# Fitting a nanobody to a helix-turn-helix regulator

The surface this nanobody covers is mostly helical, a patch of leucine, valine and aromatic side chains with charged residues around it. It belongs to our target, a helix-turn-helix transcriptional regulator from Microbacterium. Every structure and binding outcome here is a computed prediction, and none has been measured.

Target sequence: MRRAIAHIEAHAKEPLTLEDIAVASGISSRGLQHAFRRALDTTPMEYLRLVRVVGAHEALRAGVPVSVAEVARRWGFSSASRFARYHRDHYGRNPAQVARMF

Starting nanobody: QVQLQESGGGSVQAGGSLTLSCAASGYTSSIKTMGWFRQAPGKENEGVAAIIIAGSVATYADSVKGRFTISRDNAKDTVYLRMNSLKPEDTAIYYCASSSSLSFAEGKFRYWGQGTQVTVSS

A model of the two together, with the target as the first chain:
């Protein structure tokens, strides 16, 4: 469990599959999903998404010189609209409300 | 049912440091996020810092970033707010809060402590 979380947090900007995380953790994919459900009532891939939302949020607050869509892409989101929905779920605000111009 | 107890508040001079603690009790297995909010005189409640209990993912208000650090005990039932380089503007009642969601939004925080006063004099 702890190894899986550390691996997700360290590699969130990279392509990661459930198998990649399971291998890094030394357990099966099924065992990993069970551990996340028991501890956090979530999945490893949903946790990865959360870490990505946080990273993208912090980049927007720092005033990066790129669009919200480009920040989302850099943090592994396939669409700006899906990123915006997840950002609202976790922060209660649209990404544009926290973005800065440098 | 979750109960939260803050401690560590007090008075310091500007530039000083304080560390707040928040101990959780009751149904603590439900806690996924813990955070600190503050309310200065005549102002609305403001989020200060929050952390996902299972890992190290944290977020901070712009006004405290680089000066404040939220952390947790390995047992996950206690979080700390280390406050360095304190300014008079940091004077407020600081509240610990918890959520059963992986969310930093204030509306998702269901349980709140009684608050601890922090006073920073110039």
């Amino acid at each position: 469990m702890r190894r899986a979380i550390a691996h997700i947090e360290a590699h969130a900007k990279e392509p990661l599959t459930l198998e990649d995380i399971a291998v890094a953790s030394g357990i099966s994919s099924r065992g990993l999903q069970h551990a996340f459900r028991r501890a956090l009532d979530t999945t490893p891939m949903e946790y990865l998404r959360l870490v990505r939302v946080v990273g993208a949020h912090e980049a927007l607050r720092a005033g990066v010189p790129v669009s919200v869509a480009e920040v989302a892409r850099r943090w592994g989101f396939s669409s700006a609209s899906r990123f915006a929905r997840y950002h609202r779920d976790h922060y209660g605000r649209n990404p544009a409300q926290v973005a800065r111009m440098f | 049912q979750v109960q939260l107890q803050e401690s560590g508040g007090g008075s310091v001079q500007a530039g000083g440091s304080l560390t707040l603690s928040c101990a959780a009790s009751g149904y603590t297995s439900s806690i996924k996020t813990m955070g600190w909010f503050r309310q200065a005189p005549g102002k609305e409640n403001e989020g200060v810092a929050a952390i996902i209990i299972a890992g190290s993912v944290a977020t901070y208000a712009d006004s405290v970033k680089g000066r404040f650090t939220i952390s947790r005990d390995n047992a996950k039932d206690t979080v700390y707010l280390r406050m360095n380089s304190l300014k008079p503007e940091d004077t407020a009642i600081y509240y610990c809060a918890s959520s059963s969601s992986l969310s930093f939004a204030e509306g998702k925080f269901r349980y709140w402590g009684q608050g601890t006063q922090v006073t920073v004099s110039s």

Numbering runs sequentially along each chain, with no antibody scheme. At the start, the binder's CDR1 loop touches target Leu40, CDR2 lies across target Glu9, Leu50 and Val54, and CDR3 hydrogen-bonds to target Asp89 and His90. Each candidate carries substitutions in the binder and is compared with the best design so far.

## The loops around target Leu50

Is binding increased, decreased or unchanged by V57I+A58T? Predicted binding is about unchanged, so we keep the starting design. Val57 rests against target Glu9 and Val54, while the longer Ile57 meets target Leu50, Val51 and Val54. Position 58 only grazes the target either way.

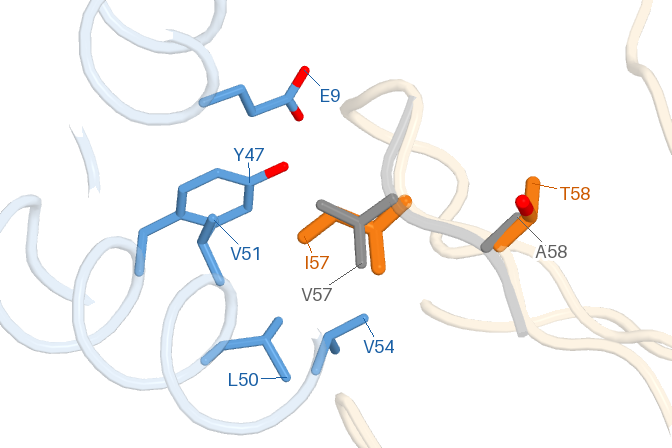
V57I+A58T, with old side chains gray, new ones orange, and target residues including Glu9, Val51 and Val54 blue. Each close-up shows one of several predicted models, with close polar atoms joined by dashes; some don't hold up in repeat predictions, and the text doesn't count them.

Does K32M+I52T do anything to binding at all? Yes, it greatly weakens predicted binding. Lys32 had leaned on target Leu40 and Ile52 on target Leu50, and now the binder cannot be placed reliably. Small, polar threonine may cover leucine poorly, but either substitution could be responsible.

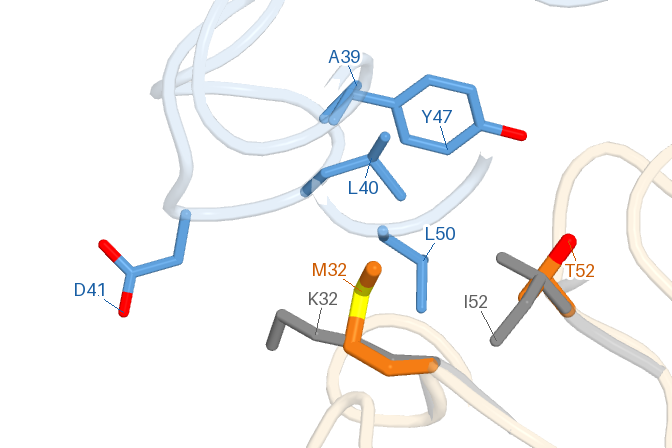
K32M+I52T laid onto the earlier pose, near target Leu40 and Leu50.

Does L102P+S103K tend to improve binding or spoil it? It tends to spoil it in the prediction. Lys103 makes a salt bridge to target Asp89, but serine's hydrogen bonds to the target backbone disappear. Pro102, which has no backbone NH, loses leucine's hydrogen bond to target His90 and only brushes target Leu50.

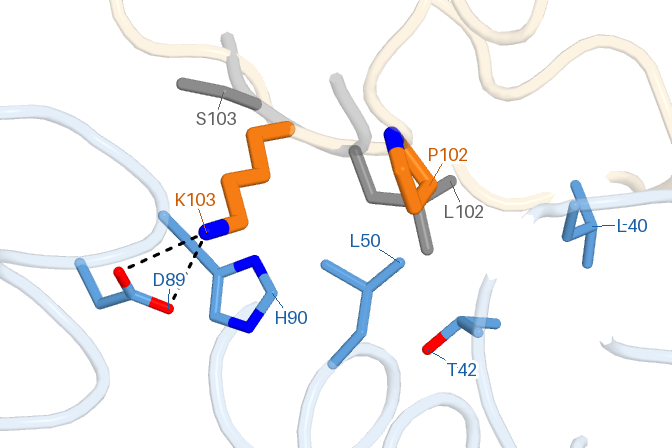
L102P+S103K beside target Leu50, Asp89 and His90.

## CDR2 and its neighbours

Does I52Y+V57I make this a weaker binder? It is predicted to be stronger, in fact, and becomes the best design so far. Where Ile52 met target Leu50, Tyr52 lies against target Tyr47 and His90 and hydrogen-bonds to the histidine. Ile57 adds target Val51 to valine's contacts. Since V57I made little difference alongside A58T, the tyrosine is the likelier cause, though it is not tested alone.

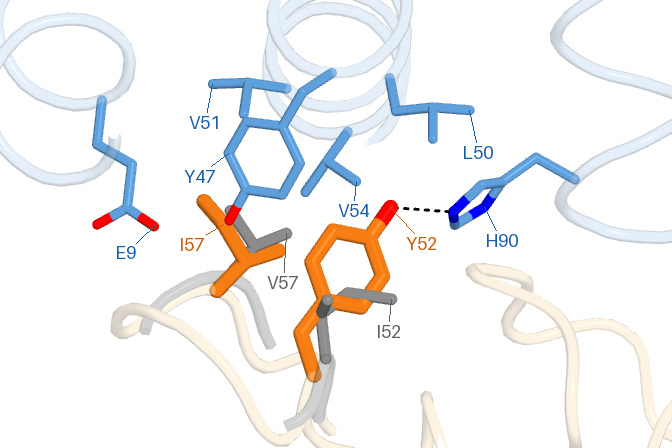
I52Y+V57I among target Tyr47, Val51, Val54 and His90.

How would you classify binding after A54M+S56G: increased, decreased or unchanged? Increased, by prediction, and we carry both forward. Met54 keeps alanine's contact with target Leu40 and also reaches target Ile5. Gly56 gives up serine's side-chain hydrogen bond to target Glu9 but keeps the backbone one. The added nonpolar contact plausibly outweighs that loss.

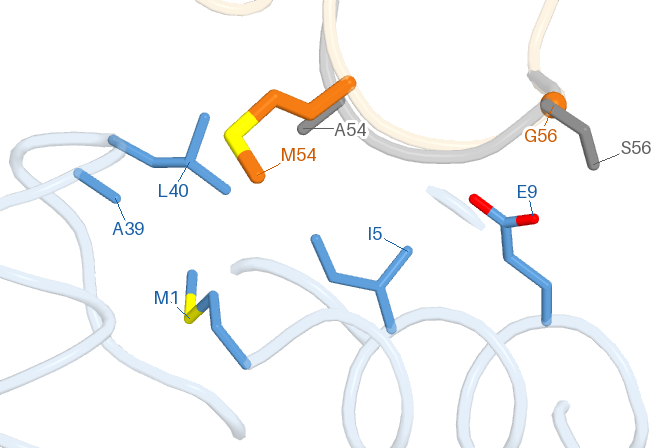
A54M+S56G near target Ile5, Glu9 and Leu40.

Does G55P+F104Y have any effect? Yes, modelled binding weakens sharply, and no dependable pose emerges. Gly55 had hardly touched the target, while Phe104 sat against target His90 and Tyr91. Proline may restrict the loop's shape, or tyrosine's hydroxyl may be hard to accommodate.

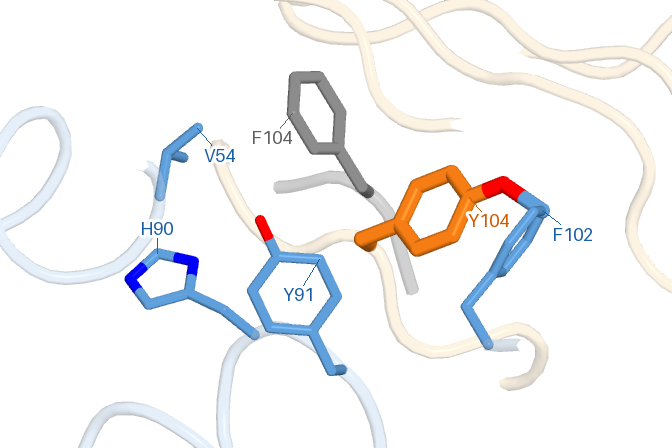
F104Y beside target Val54, His90 and Tyr91.

Would you expect Y52L+T59D to improve binding or spoil it? It is predicted to spoil it badly. Leu52 loses the ring's packing and its hydrogen bond to target His90. Thr59 had hydrogen-bonded to target Glu58, whereas Asp59 puts a like charge beside it. A new salt bridge to target Arg61 apparently cannot make up for these changes.

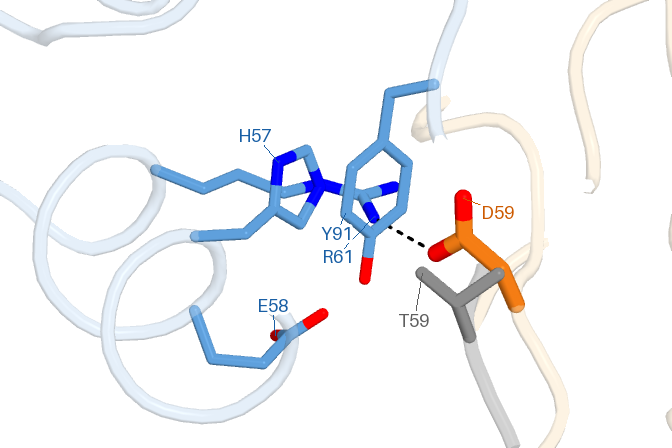
T59D near target Glu58 and Arg61.

Is the binder weaker with G55L+G56R? Yes, far weaker in the prediction. Leu55 finds target Leu40 and Tyr47, but the pose shifts, and Arg56 loses glycine's backbone bond to target Glu9 without gaining a steady partner. Binder Tyr52 also leaves target Tyr47, suggesting that bulk here displaces useful contacts.

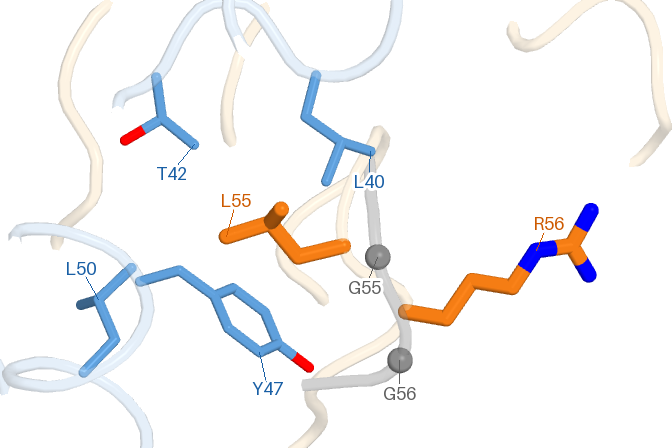
G55L+G56R near target Leu40 and Tyr47, with the old binder laid onto the new pose.

## CDR3 and the loops beside it

Does binding rise, fall or hold with S103Q+F104P? Predicted binding falls steeply, with no trustworthy placement of the binder. Ser103 and Phe104 had both hydrogen-bonded to the backbone of target His90. Proline removes a ring and a backbone NH, and glutamine may be too long to stand in for serine.

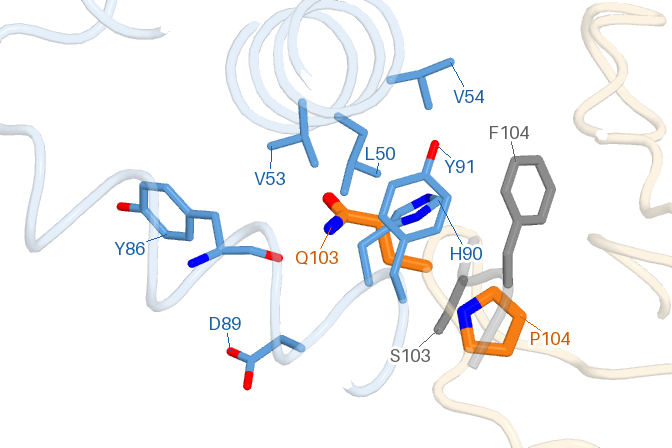
S103Q+F104P laid onto the earlier pose, by target Asp89, His90 and Tyr91.

Does K32P+L102P matter to binding? Yes, computed binding is much weaker, and the pose is uncertain. Lys32 and Leu102 had shared target Leu40, with the leucine also covering target Tyr47 and Leu50. Prolines could both shrink that coverage and distort the loops.

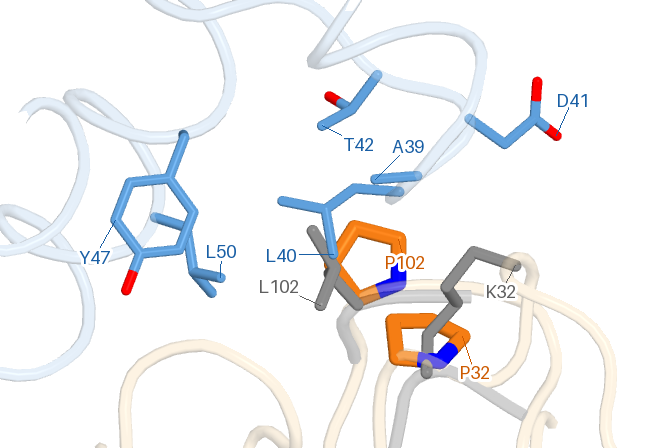
K32P+L102P near target Leu40, Tyr47 and Leu50.

Will Y52Q+F104Y help or harm? It does great harm to predicted binding, leaving no reliable pose. Both original rings had pressed against target His90. Glutamine can hydrogen-bond but offers no aromatic face, and the extra hydroxyl at binder position 104 is again a suspect.

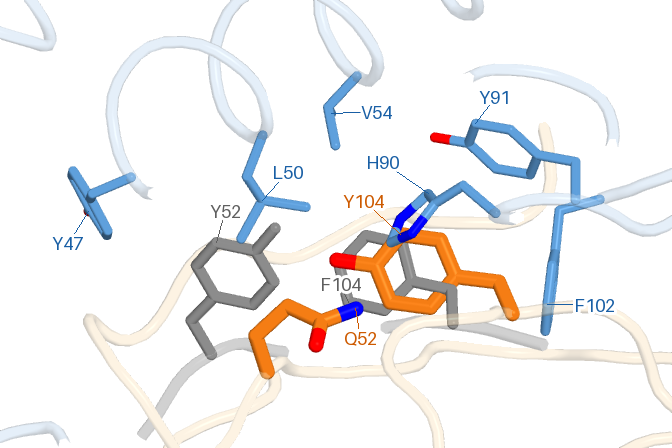
Y52Q+F104Y around target Tyr47, His90 and Tyr91.

## The edges of the patch

Do we get a weaker binder from T59S+G107S? No, a stronger one by prediction, and it becomes the best design so far. Ser59 trades threonine's hydrogen bond to target Glu58 for glancing contacts, and binder position 107 has no steady contact before or after. The contacts do not explain this gain.

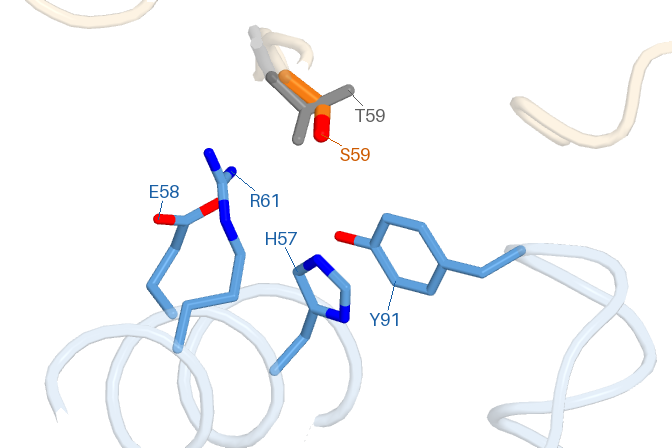
T59S among target His57, Glu58, Arg61 and Tyr91.

Is binding higher, lower or the same with S103Y+A105G? Lower, as modelled. Tyr103 lies against target Leu50 and His90 but gives up serine's hydrogen bonds. Gly105 keeps its backbone bond while losing alanine's contact with target Tyr91. The salt bridges from binder Asp62 and Lys65 also go, and new hydrogen bonds from binder Ser59 seem not to compensate.

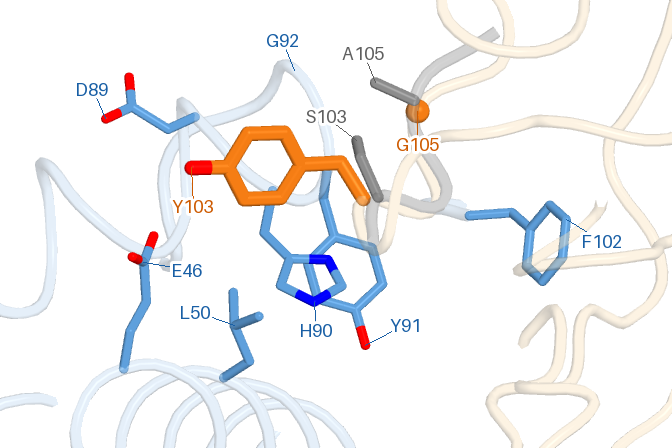
S103Y+A105G near target Leu50, Asp89, His90 and Tyr91.

Does M54V+I57M change anything? Yes, it weakens predicted binding. Met57 has the same partners as isoleucine, but the shorter Val54 keeps only target Leu40 and loses target Ile5. Binder Gly56 also loses its bond to target Glu9. This fits the idea that reach matters at position 54.

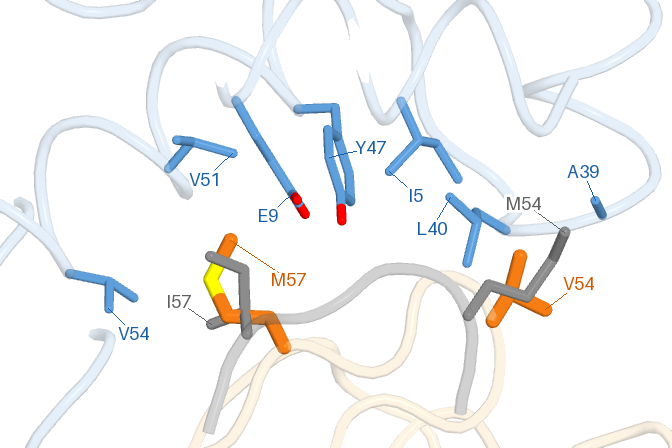
M54V+I57M beside target Ile5, Glu9, Leu40 and Val54.

Is G55R+S59N likely to improve binding or spoil it? The prediction has it badly spoiled, with no convincing pose. Gly55 and Ser59 had only skimmed the target, so lost contacts explain little. The loop may need glycine's small size or flexibility at position 55.

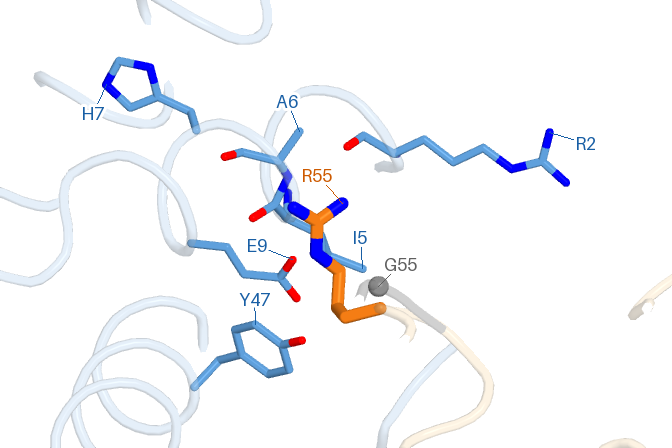
G55R laid onto the earlier pose, near target Ile5, Glu9 and Tyr47.

Might S59V+S103L weaken the binder? Yes, it is expected to bind far more weakly, and its position is unresolved. Both hydroxyls give way to branched hydrocarbon. Leucine's side chain cannot reproduce the bonds from Ser103 to target Asp89 and His90, which is one plausible cause.

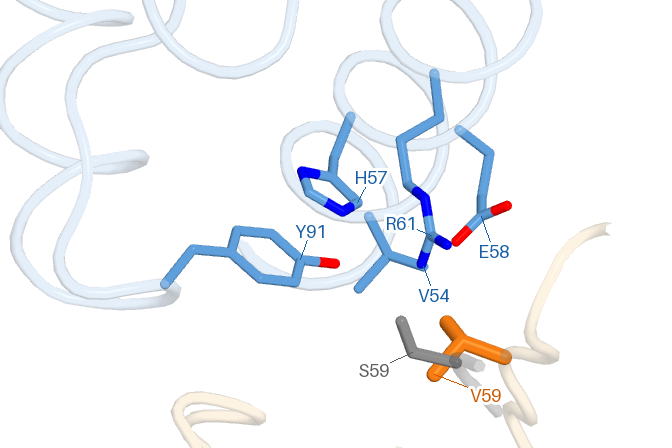
S59V near target Glu58, Arg61 and Tyr91.

## From target Leu40 to His90

Where does K32M+S103R leave binding: up, down or level? Far down in the prediction, without a credible pose. Methionine removes the binder's charge next to target Leu40. Arginine might seem suited to target Asp89, but it is probably too large for serine's place against the backbone.

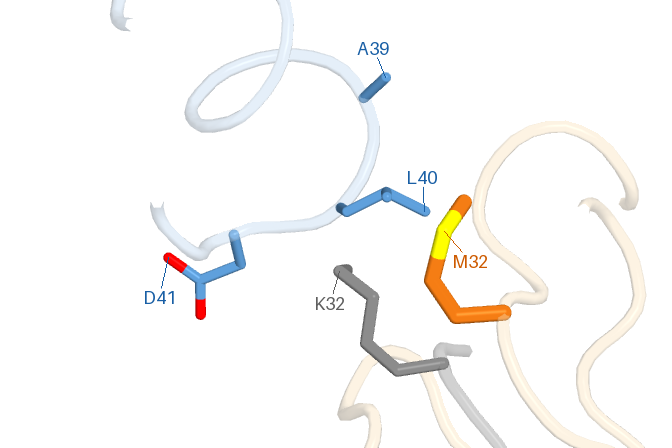
K32M beside target Ala39, Leu40 and Asp41.

Does K32V+Y52R make any difference? Yes, predicted binding drops severely, and no pose can be trusted. Valine may fall short of target Leu40, which lysine reached. Arginine brings a flexible, charged chain where tyrosine's ring had fitted against target Tyr47 and His90.

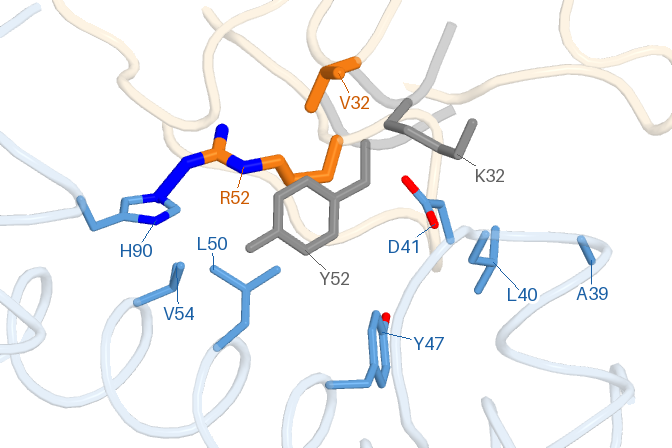
K32V+Y52R near target Leu40, Tyr47 and His90.

Does Y52F+S103L improve matters or spoil them? It spoils modelled binding by a wide margin. Phe52 still meets target Tyr47 and His90, and Leu103 touches that histidine too, but the hydrogen bonds from both positions are gone. Binder Leu102 also slips off target Leu40 and Tyr47. Packing alone seems insufficient here, though we cannot separate the two substitutions.

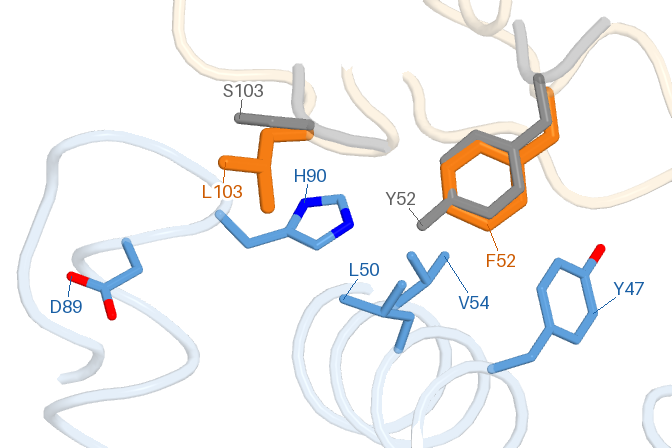
Y52F+S103L among target Tyr47, Asp89 and His90.

## The interface as a whole

The best design overall carries I52Y+A54M+S56G+V57I+T59S+G107S. It is predicted to bind far better than the start, and its interface is modelled with confidence.

Final sequence: QVQLQESGGGSVQAGGSLTLSCAASGYTSSIKTMGWFRQAPGKENEGVAAIYIMGGIASYADSVKGRFTISRDNAKDTVYLRMNSLKPEDTAIYYCASSSSLSFAESKFRYWGQGTQVTVSS

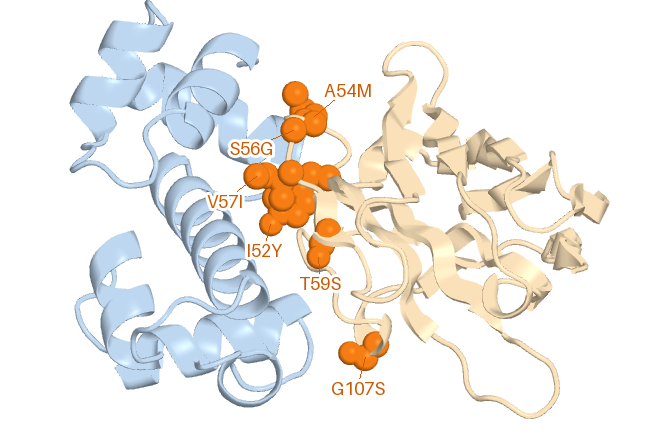
The final complex, with the target pale blue, the binder pale orange and side chains that differ from the start as orange spheres.

So what does this target want? Because substitutions came in pairs, preferences at single positions are inferences. In the binder's CDR2, the predictions favor tyrosine at 52, offering both a ring and a hydrogen bond to target His90. They favor a long nonpolar side chain at 54 to span target Ile5 and Leu40, glycines at 55 and 56 near target Glu9, and isoleucine at 57 against target Val51 and Val54.

In CDR3, they favor Leu102 on the nonpolar patch, a small hydrogen-bonding serine at 103, and Phe104 and Ala105 pairing backbones with target His90 while touching target Tyr91. Around the edge, the favored binder keeps Lys32 on target Leu40, a small serine at 59, a backbone bond from Tyr60 to target Arg61, and salt bridges from Asp62 and Lys65 to target Arg61 and Glu58 respectively.

The predictions disfavor candidates with proline in these loops, bulk at binder positions 55 or 103, tyrosine at 104, or a negative charge beside target Glu58.